# Nanobody mutations against an Actinomadura winged helix-turn-helix regulator

A tyrosine set in a helix, with aspartates close by in sequence, is the only aromatic residue of the site examined here. It belongs to the target, a winged helix-turn-helix transcriptional regulator from Actinomadura, whose sequence below may cover only one domain.

Target sequence: MAQINLDGARPLYLQVADDLEAQIADGTIPRGGRVPSATQICDTYDVSRRTANEALRVLRDKGLVHGVVGRGTFVVEQDD

Starting nanobody (VHH, 122 residues): QVQLQESGGGLVQAGGSLRLSCAASGTLHFVKSMGWYRQAPGKERELVASIKISGRTDYADSVKGRFTISRDNAKNTVYLQMNSLKPEDTAVYYCAVEIAISPFSSDTYTYWGQGTQVTVSS

The two are predicted to dock like this:
Amino acid sequence: MAQINLDGARPLYLQVADDLEAQIADGTIPRGGRVPSATQICDTYDVSRRTANEALRVLRDKGLVHGVVGRGTFVVEQDD
Amino acid sequence: QVQLQESGGGLVQAGGSLRLSCAASGTLHFVKSMGWYRQAPGKERELVASIKISGRTDYADSVKGRFTISRDNAKNTVYLQMNSLKPEDTAVYYCAVEIAISPFSSDTYTYWGQGTQVTVSS
């Protein structure tokens, strides 16, 4: 028995999305910049492909990122 | 730059309990894991417990059932609850935070705390 649930109320995909959103907000991932791919999210956070895709969907639904066919996902540039 | 602040070490009698804390601050990008290692005199540093963002944990066999690692993601703080302590647990305990160097690769870097002494008397 080794699994510990530190905060079972918040789903893992939302925790990943929160961390990525923080990186966007502090400029680590700049406006107009590339967001990590689902594969890269899997590797970085040690999460499933489904979790990575759900996290990216959250960011898209919030209007923080958008997909560019054939190029990946990018942070939305915003007007002043 | 990451700063680690450890606390909670000390002297305790066998059978007793301690709770270690490590707060991480500074520029934290992709935190893959946080955890605790220990080093007794004349021995190599060994993993005690680690925890990933998923909540998946890993423990040294010698501490299973007695130690519990936990993490408060909102505070970037990791805790180690140590129960049923034994003289063999005497060591310097180090907090470790493993971060991704880039959001686009699996390469990592590990930051280490300065260590906190845990001494268990018989």

Every structure and every effect on binding is computed by a structure prediction model rather than measured. Numbering is sequential along each chain and follows no antibody scheme. Each round mutates the reference, meaning the best binder so far, and is judged against it.

## Round 1: H29L

H29L replaces a CDR1 histidine with leucine. The starting design has no reliably modelled position on the target, so the histidine has no assignable partners. The predicted consequence for complex formation is a loss. The variant cannot be placed reliably either, leaving no structural explanation, and the start remains the reference.

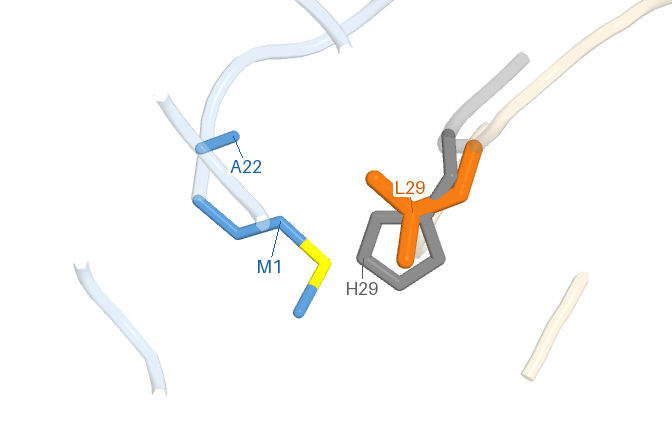
H29L near target M1 and A22, with the old binder laid onto the new pose; close-ups show the old side chain gray, the new one orange and target residues blue. These views use one predicted model apiece and draw its polar contacts as dashes; only those that persist from model to model count as bonds in the text.

## Round 2: F30N

F30N exchanges the neighbouring CDR1 phenylalanine, also without defined partners, for a small amide. The model suggests that this leaves affinity far higher than before. A definite pose emerges in which N30 hydrogen-bonds to target Q23 and Y45, rests against target T44 and bonds through its backbone to target D19. An amide both donates and accepts hydrogen bonds, which probably suits this polar spot better than a phenyl ring. F30N is carried forward.

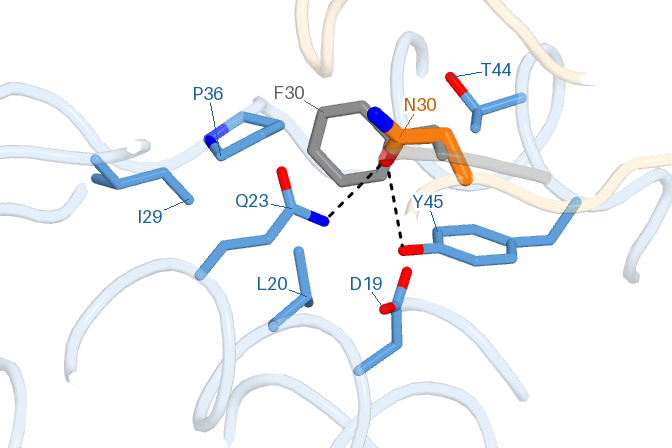
F30N among target residues including D19, Q23, T44 and Y45.

## Round 3: N30L

N30L puts leucine in place of the asparagine linking target D19, Q23, T44 and Y45. Modelled in complex, the variant is seemingly a much weaker binder. Its placement becomes uncertain. Leucine is similar in size but has no side-chain hydrogen bonding, suggesting that filling the space is insufficient. N30 stays.

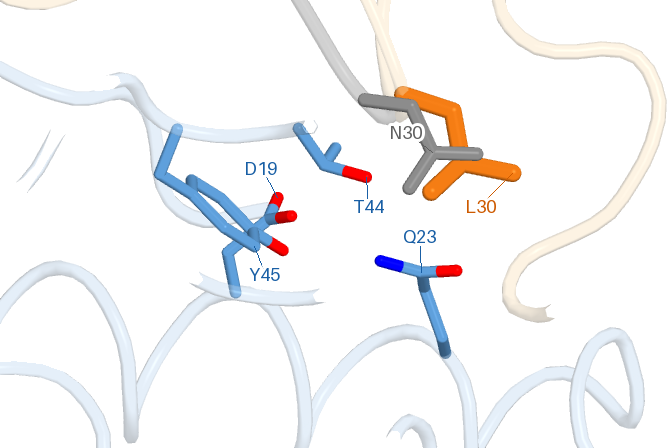
N30L with target D19, Q23, T44 and Y45.

## Round 4: S54Y and S106R

S54Y and S106R enlarge two serines: S54 in CDR2 grazes target L12 and D46, and S106 in CDR3 grazes target D43. The variant is predicted to perform far worse than the reference. No dependable pose remains. Crowding is plausible, but neither mutation is tested alone, and both are dropped.

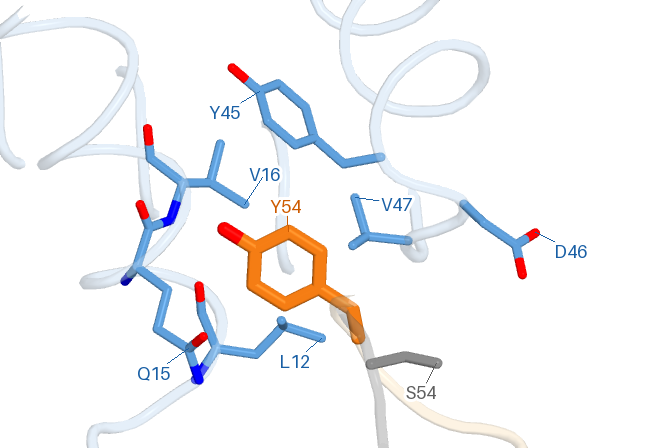
S54Y, with the variant laid onto the earlier design's pose, near target residues including L12, Y45 and D46.

## Round 5: S54T

S54T adds a methyl group to the serine lying lightly against target L12 and D46. The computed result is a loss in binding. Threonine packs against target L12 and V47, yet this nonpolar contact brings no net benefit, perhaps because a branched side chain shifts the loop. Serine is retained.

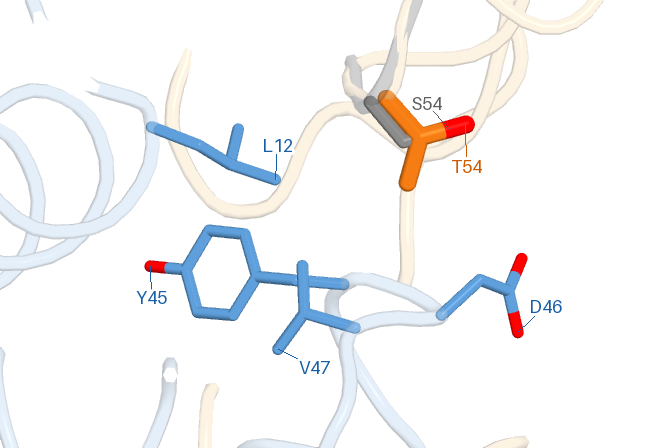
S54T beside target L12, Y45, D46 and V47.

## Round 6: S54T and R56W

S54T, beside target L12 and D46, is now paired with R56W, which replaces a CDR2 arginine salt-bridged to target D46. The model puts affinity lower than before. T54 contacts target L12, W56 meets target A2 and binder I51 reaches target N5, while binder K52 leaves target D46. The new packing probably fails to repay the lost interactions with that aspartate. Neither mutation is kept.

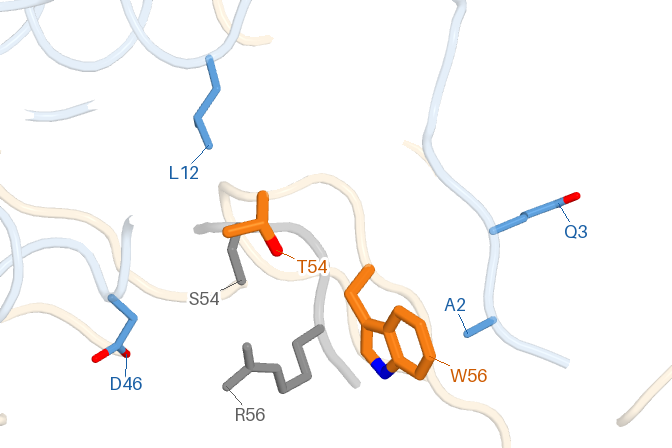
S54T and R56W with target A2, Q3, L12 and D46.

## Round 7: S54H

S54H introduces an imidazole ring where serine skims target L12 and D46. In the model, this variant appears to bind much more weakly. It has no settled pose. Together with S54T, this single mutation suggests little room for anything larger than serine, which stays.

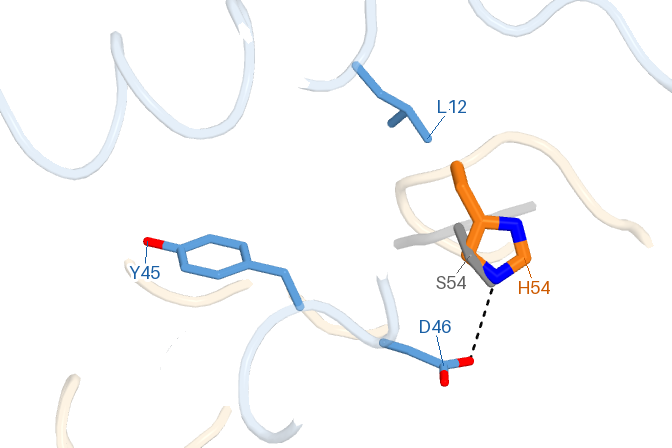
S54H near target L12, Y45 and D46.

## Round 8: N30G and S102R

N30G removes the side chain bonded to target Q23 and Y45, while S102R lengthens a CDR3 residue in marginal contact with target T44. Predicted performance falls far below the reference. The binder is no longer placed with confidence. Losing the amide could suffice, as round 3 suggests, although the arginine may contribute. Both mutations are discarded.

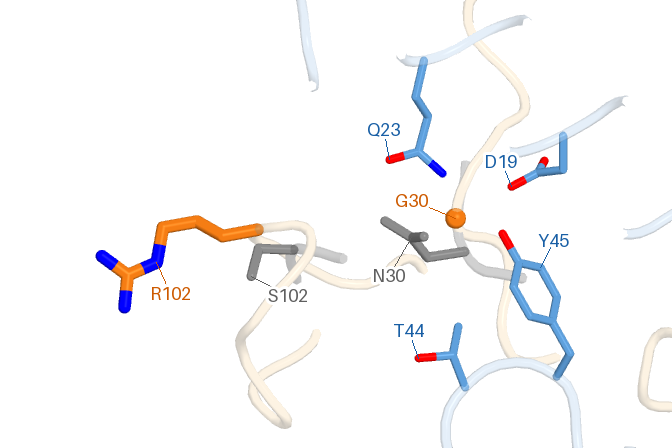
N30G and S102R with target D19, Q23, T44 and Y45.

## Round 9: T27F and R56K

T27F alters a CDR1 threonine that brushes target D26, and R56K alters the arginine paired with target D46. The expected effect on complex formation is a loss. F27 still only brushes target D26, and K56 finds no lasting partner. Positive charge alone apparently does not preserve the salt bridge, which may need arginine's reach, but the two effects are not separated. The reference is unchanged.

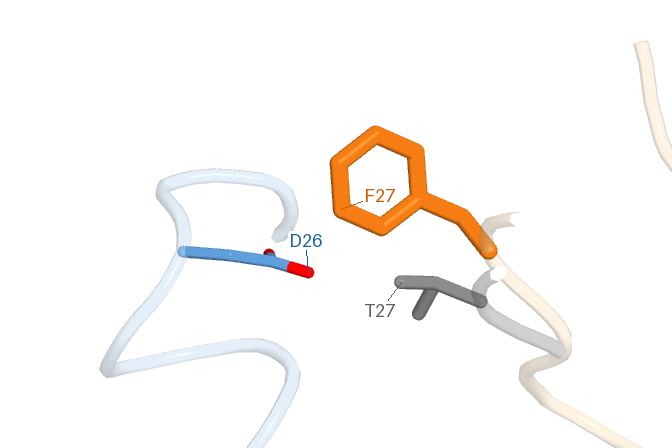
T27F beside target D26.

## Round 10: S102Q

S102Q places a longer polar side chain where serine just reaches target T44. The model suggests lower affinity than before. The pose becomes unreliable, which so slight an original contact does not explain. Serine may help shape CDR3, and it is kept.

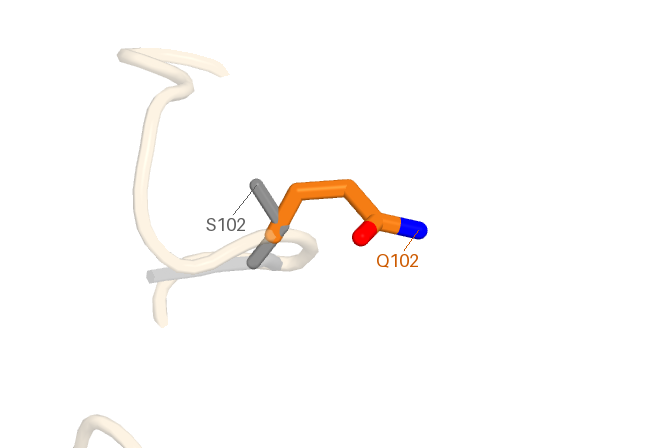
S102Q, with no target residue close enough to be drawn.

## Round 11: H29R

H29R replaces a histidine that now hydrogen-bonds to target D19 and D26 and lies against target A22 and Q23. The modelled variant is seemingly a weaker binder. Arginine forms a salt bridge with target D26 and still touches target Q23, but gives up target D19 and A22. The compact ring probably fits this helix face better than a long, flexible cation. H29 remains.

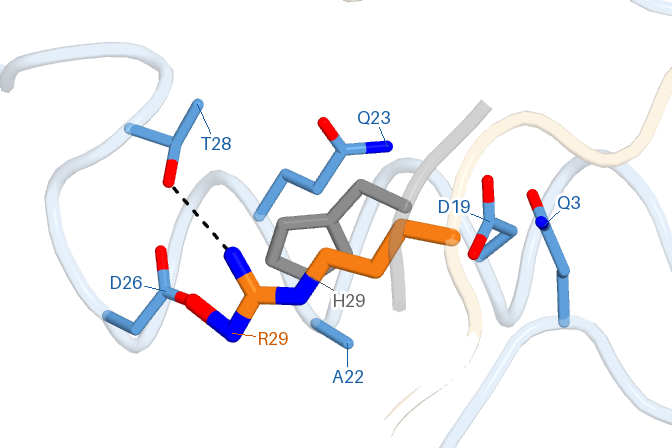
H29R among target residues including D19, A22, Q23 and D26.

## Round 12: N30Y

N30Y substitutes tyrosine for the asparagine engaging target D19, Q23, T44 and Y45. The variant is computed to perform far worse than the reference. No trustworthy pose results. A hydroxyl at the end of a bulky ring presumably cannot reproduce the short amide's bonding geometry, and asparagine is retained.

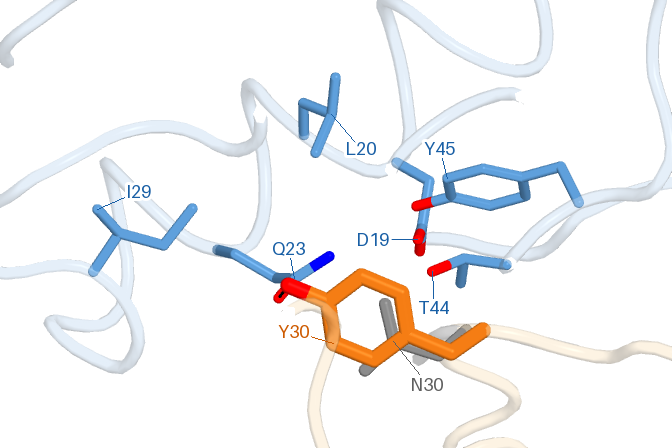
N30Y among target residues including D19, Q23, T44 and Y45.

## Round 13: S54P and A100L

S54P changes the serine bordering target L12 and D46, and A100L enlarges a CDR3 alanine that scarcely meets target T44. The predicted consequence is a large loss. The binder's position is left undefined. Proline may distort CDR2, or leucine may crowd the interface; this round cannot distinguish them. Neither is adopted.

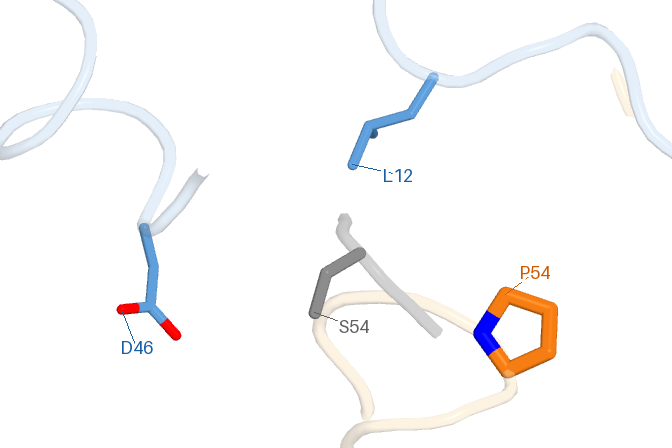
S54P, with the variant laid onto the earlier design's pose, near target L12 and D46.

## Round 14: I53F

I53F makes an aromatic residue of the CDR2 isoleucine resting on target L12 and Y45. The model suggests that affinity ends up far higher than before. F53 keeps both partners and adds target Q15 and V16, probably because its flat ring covers this largely nonpolar patch more fully.

Elsewhere, binder K32 trades hydrogen bonds to the backbone of target D43 and T44 for a salt bridge with the former and packing against the latter. Binder H29 loses its hydrogen bond to target D19 but settles against target D26. I53F joins F30N in the reference.

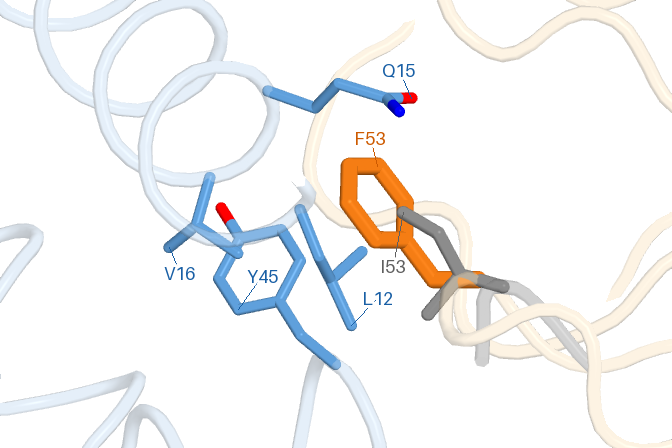
I53F with target L12, Q15, V16 and Y45.

## Round 15: I99R

I99R puts a charge on a CDR3 position with no persistent target contact. As modelled, the variant seems to bind more weakly. Arginine finds no partner either, while binder H29 loses its packing against target D26 and binder K32 its salt bridge to target D43. The effect is probably indirect, with isoleucine supporting the binding loops. I99 stays.

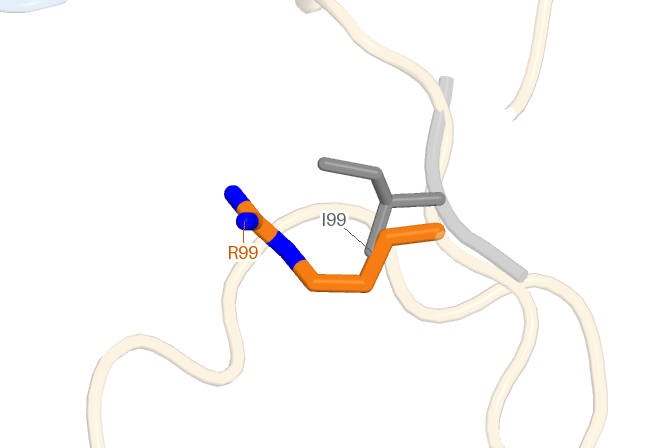
I99R, with no target residue near enough to be shown.

## Round 16: T27I and S54V

T27I changes the threonine at the edge of target D26, and S54V removes the serine hydroxyl. In the current reference, S54 lies against target D46, hydrogen-bonds to its side chain and backbone, and shares a backbone-to-backbone bond with target Y45. The variant is predicted to fare far worse than the reference.

I27 remains peripheral, while V54 exchanges the polar network for packing against target L12 and V47. Binder K32 reverts to its earlier backbone bonds, and binder H29 no longer packs against target D26. Loss of the serine's bonds is a likely cause, although T27I may contribute. Both are rejected.

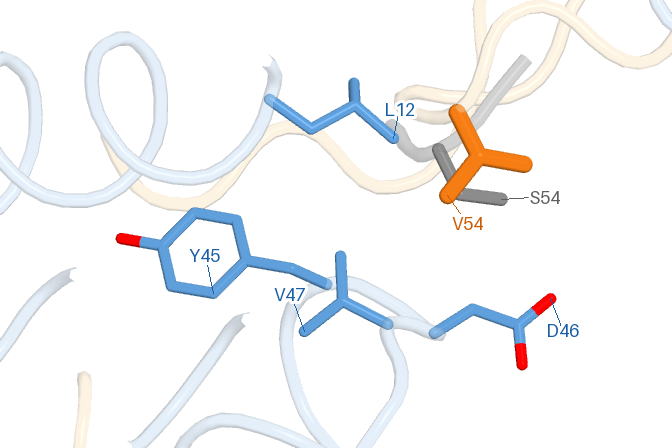
S54V beside target L12, Y45, D46 and V47.

## Round 17: T57A and F104H

T57A trims a CDR2 threonine in faint contact with target A2 and Q3. F104H replaces a CDR3 phenylalanine that covers target R34, V35 and P36 and bonds through its backbone to target Q40. The computed consequence for complex formation is a gain.

A57 has no stable target contact. H104 preserves the phenylalanine's interactions and adds hydrogen bonds to target Q40 and the backbone of target R34. A ring that both packs and hydrogen-bonds plausibly explains the gain, but neither mutation is isolated. Both are carried forward.

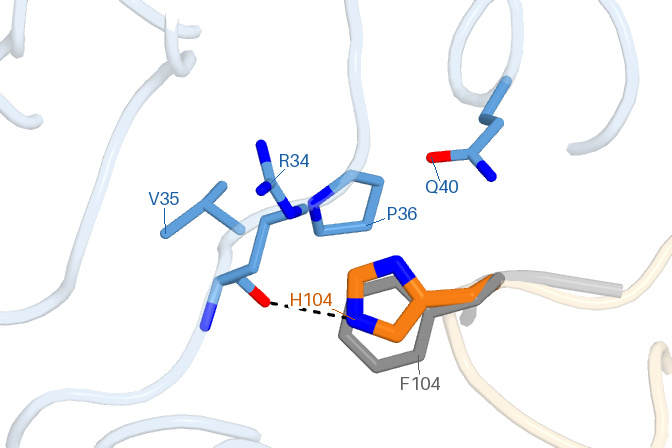
F104H with target R34, V35, P36 and Q40.

## Round 18: F53W

F53W enlarges the ring seated on target L12, Q15, V16 and Y45. Modelled with the target, the variant is seemingly a far weaker binder. Tryptophan retains target Q15 and Y45 and reaches target D19, but leaves target L12 and V16. Binder N30 loses its packing against target T44, while binder K32 gains packing against target D43. The indole is probably too large for the nonpolar patch, and F53 is kept.

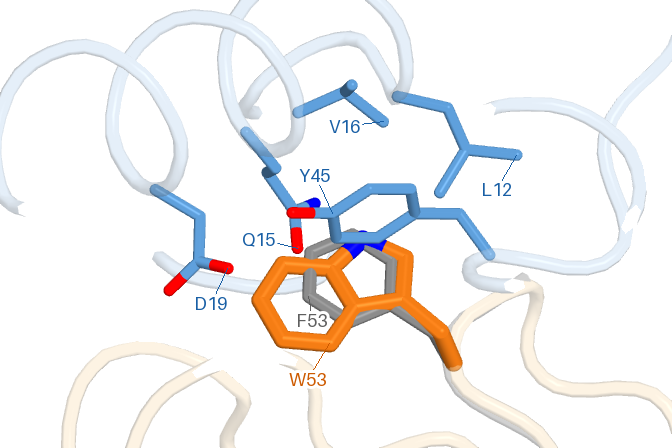
F53W with target L12, Q15, V16, D19 and Y45.

## Final design and target preferences

The best design is the reference from round 17, carrying F30N, I53F, T57A and F104H. Its interface is confidently modelled, and its predicted binding is far better than that of the start.

Final sequence: QVQLQESGGGLVQAGGSLRLSCAASGTLHNVKSMGWYRQAPGKERELVASIKFSGRADYADSVKGRFTISRDNAKNTVYLQMNSLKPEDTAVYYCAVEIAISPHSSDTYTYWGQGTQVTVSS

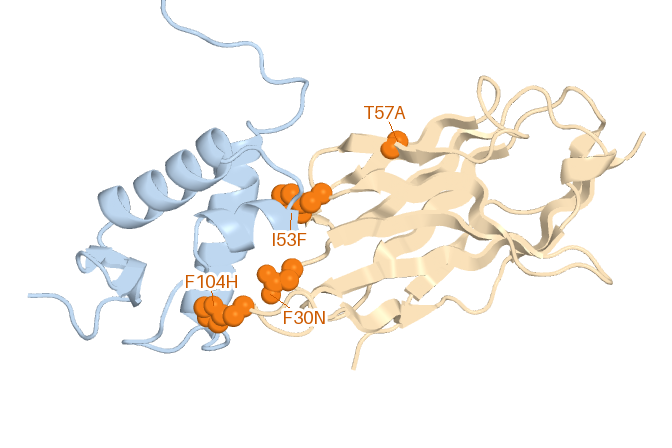
The whole final complex, with the target pale blue, the binder pale orange and side chains that differ from the start as orange spheres.

The predictions favor a binder that engages target Y45 with both polar and nonpolar groups. Binder position 30 calls for asparagine, whose short amide bonds to target Q23 and Y45. Position 53 calls for phenylalanine, which spans target L12, Q15, V16 and Y45 more completely than isoleucine or tryptophan.

Around this core, the model favors a small serine at binder position 54 and arginine at 56, which join binder K52 at target D46, and histidine at 29 against target D26. In CDR3, P103 lies on target T28, I29 and P36, while H104, favored in combination with A57, offers a polar ring to target R34 and Q40. Binder K32 pairs with target D43 and framework N73 bonds to target Q15, although neither is varied here.

The predictions argue against hydrophobic or bulky residues at binder position 30, larger or branched residues at 54, tryptophan at 53 and longer side chains at 102. They also caution against adding positive charge merely because the site is acidic: arginine at 29 or 99 lowers predicted affinity, even where it forms a new salt bridge.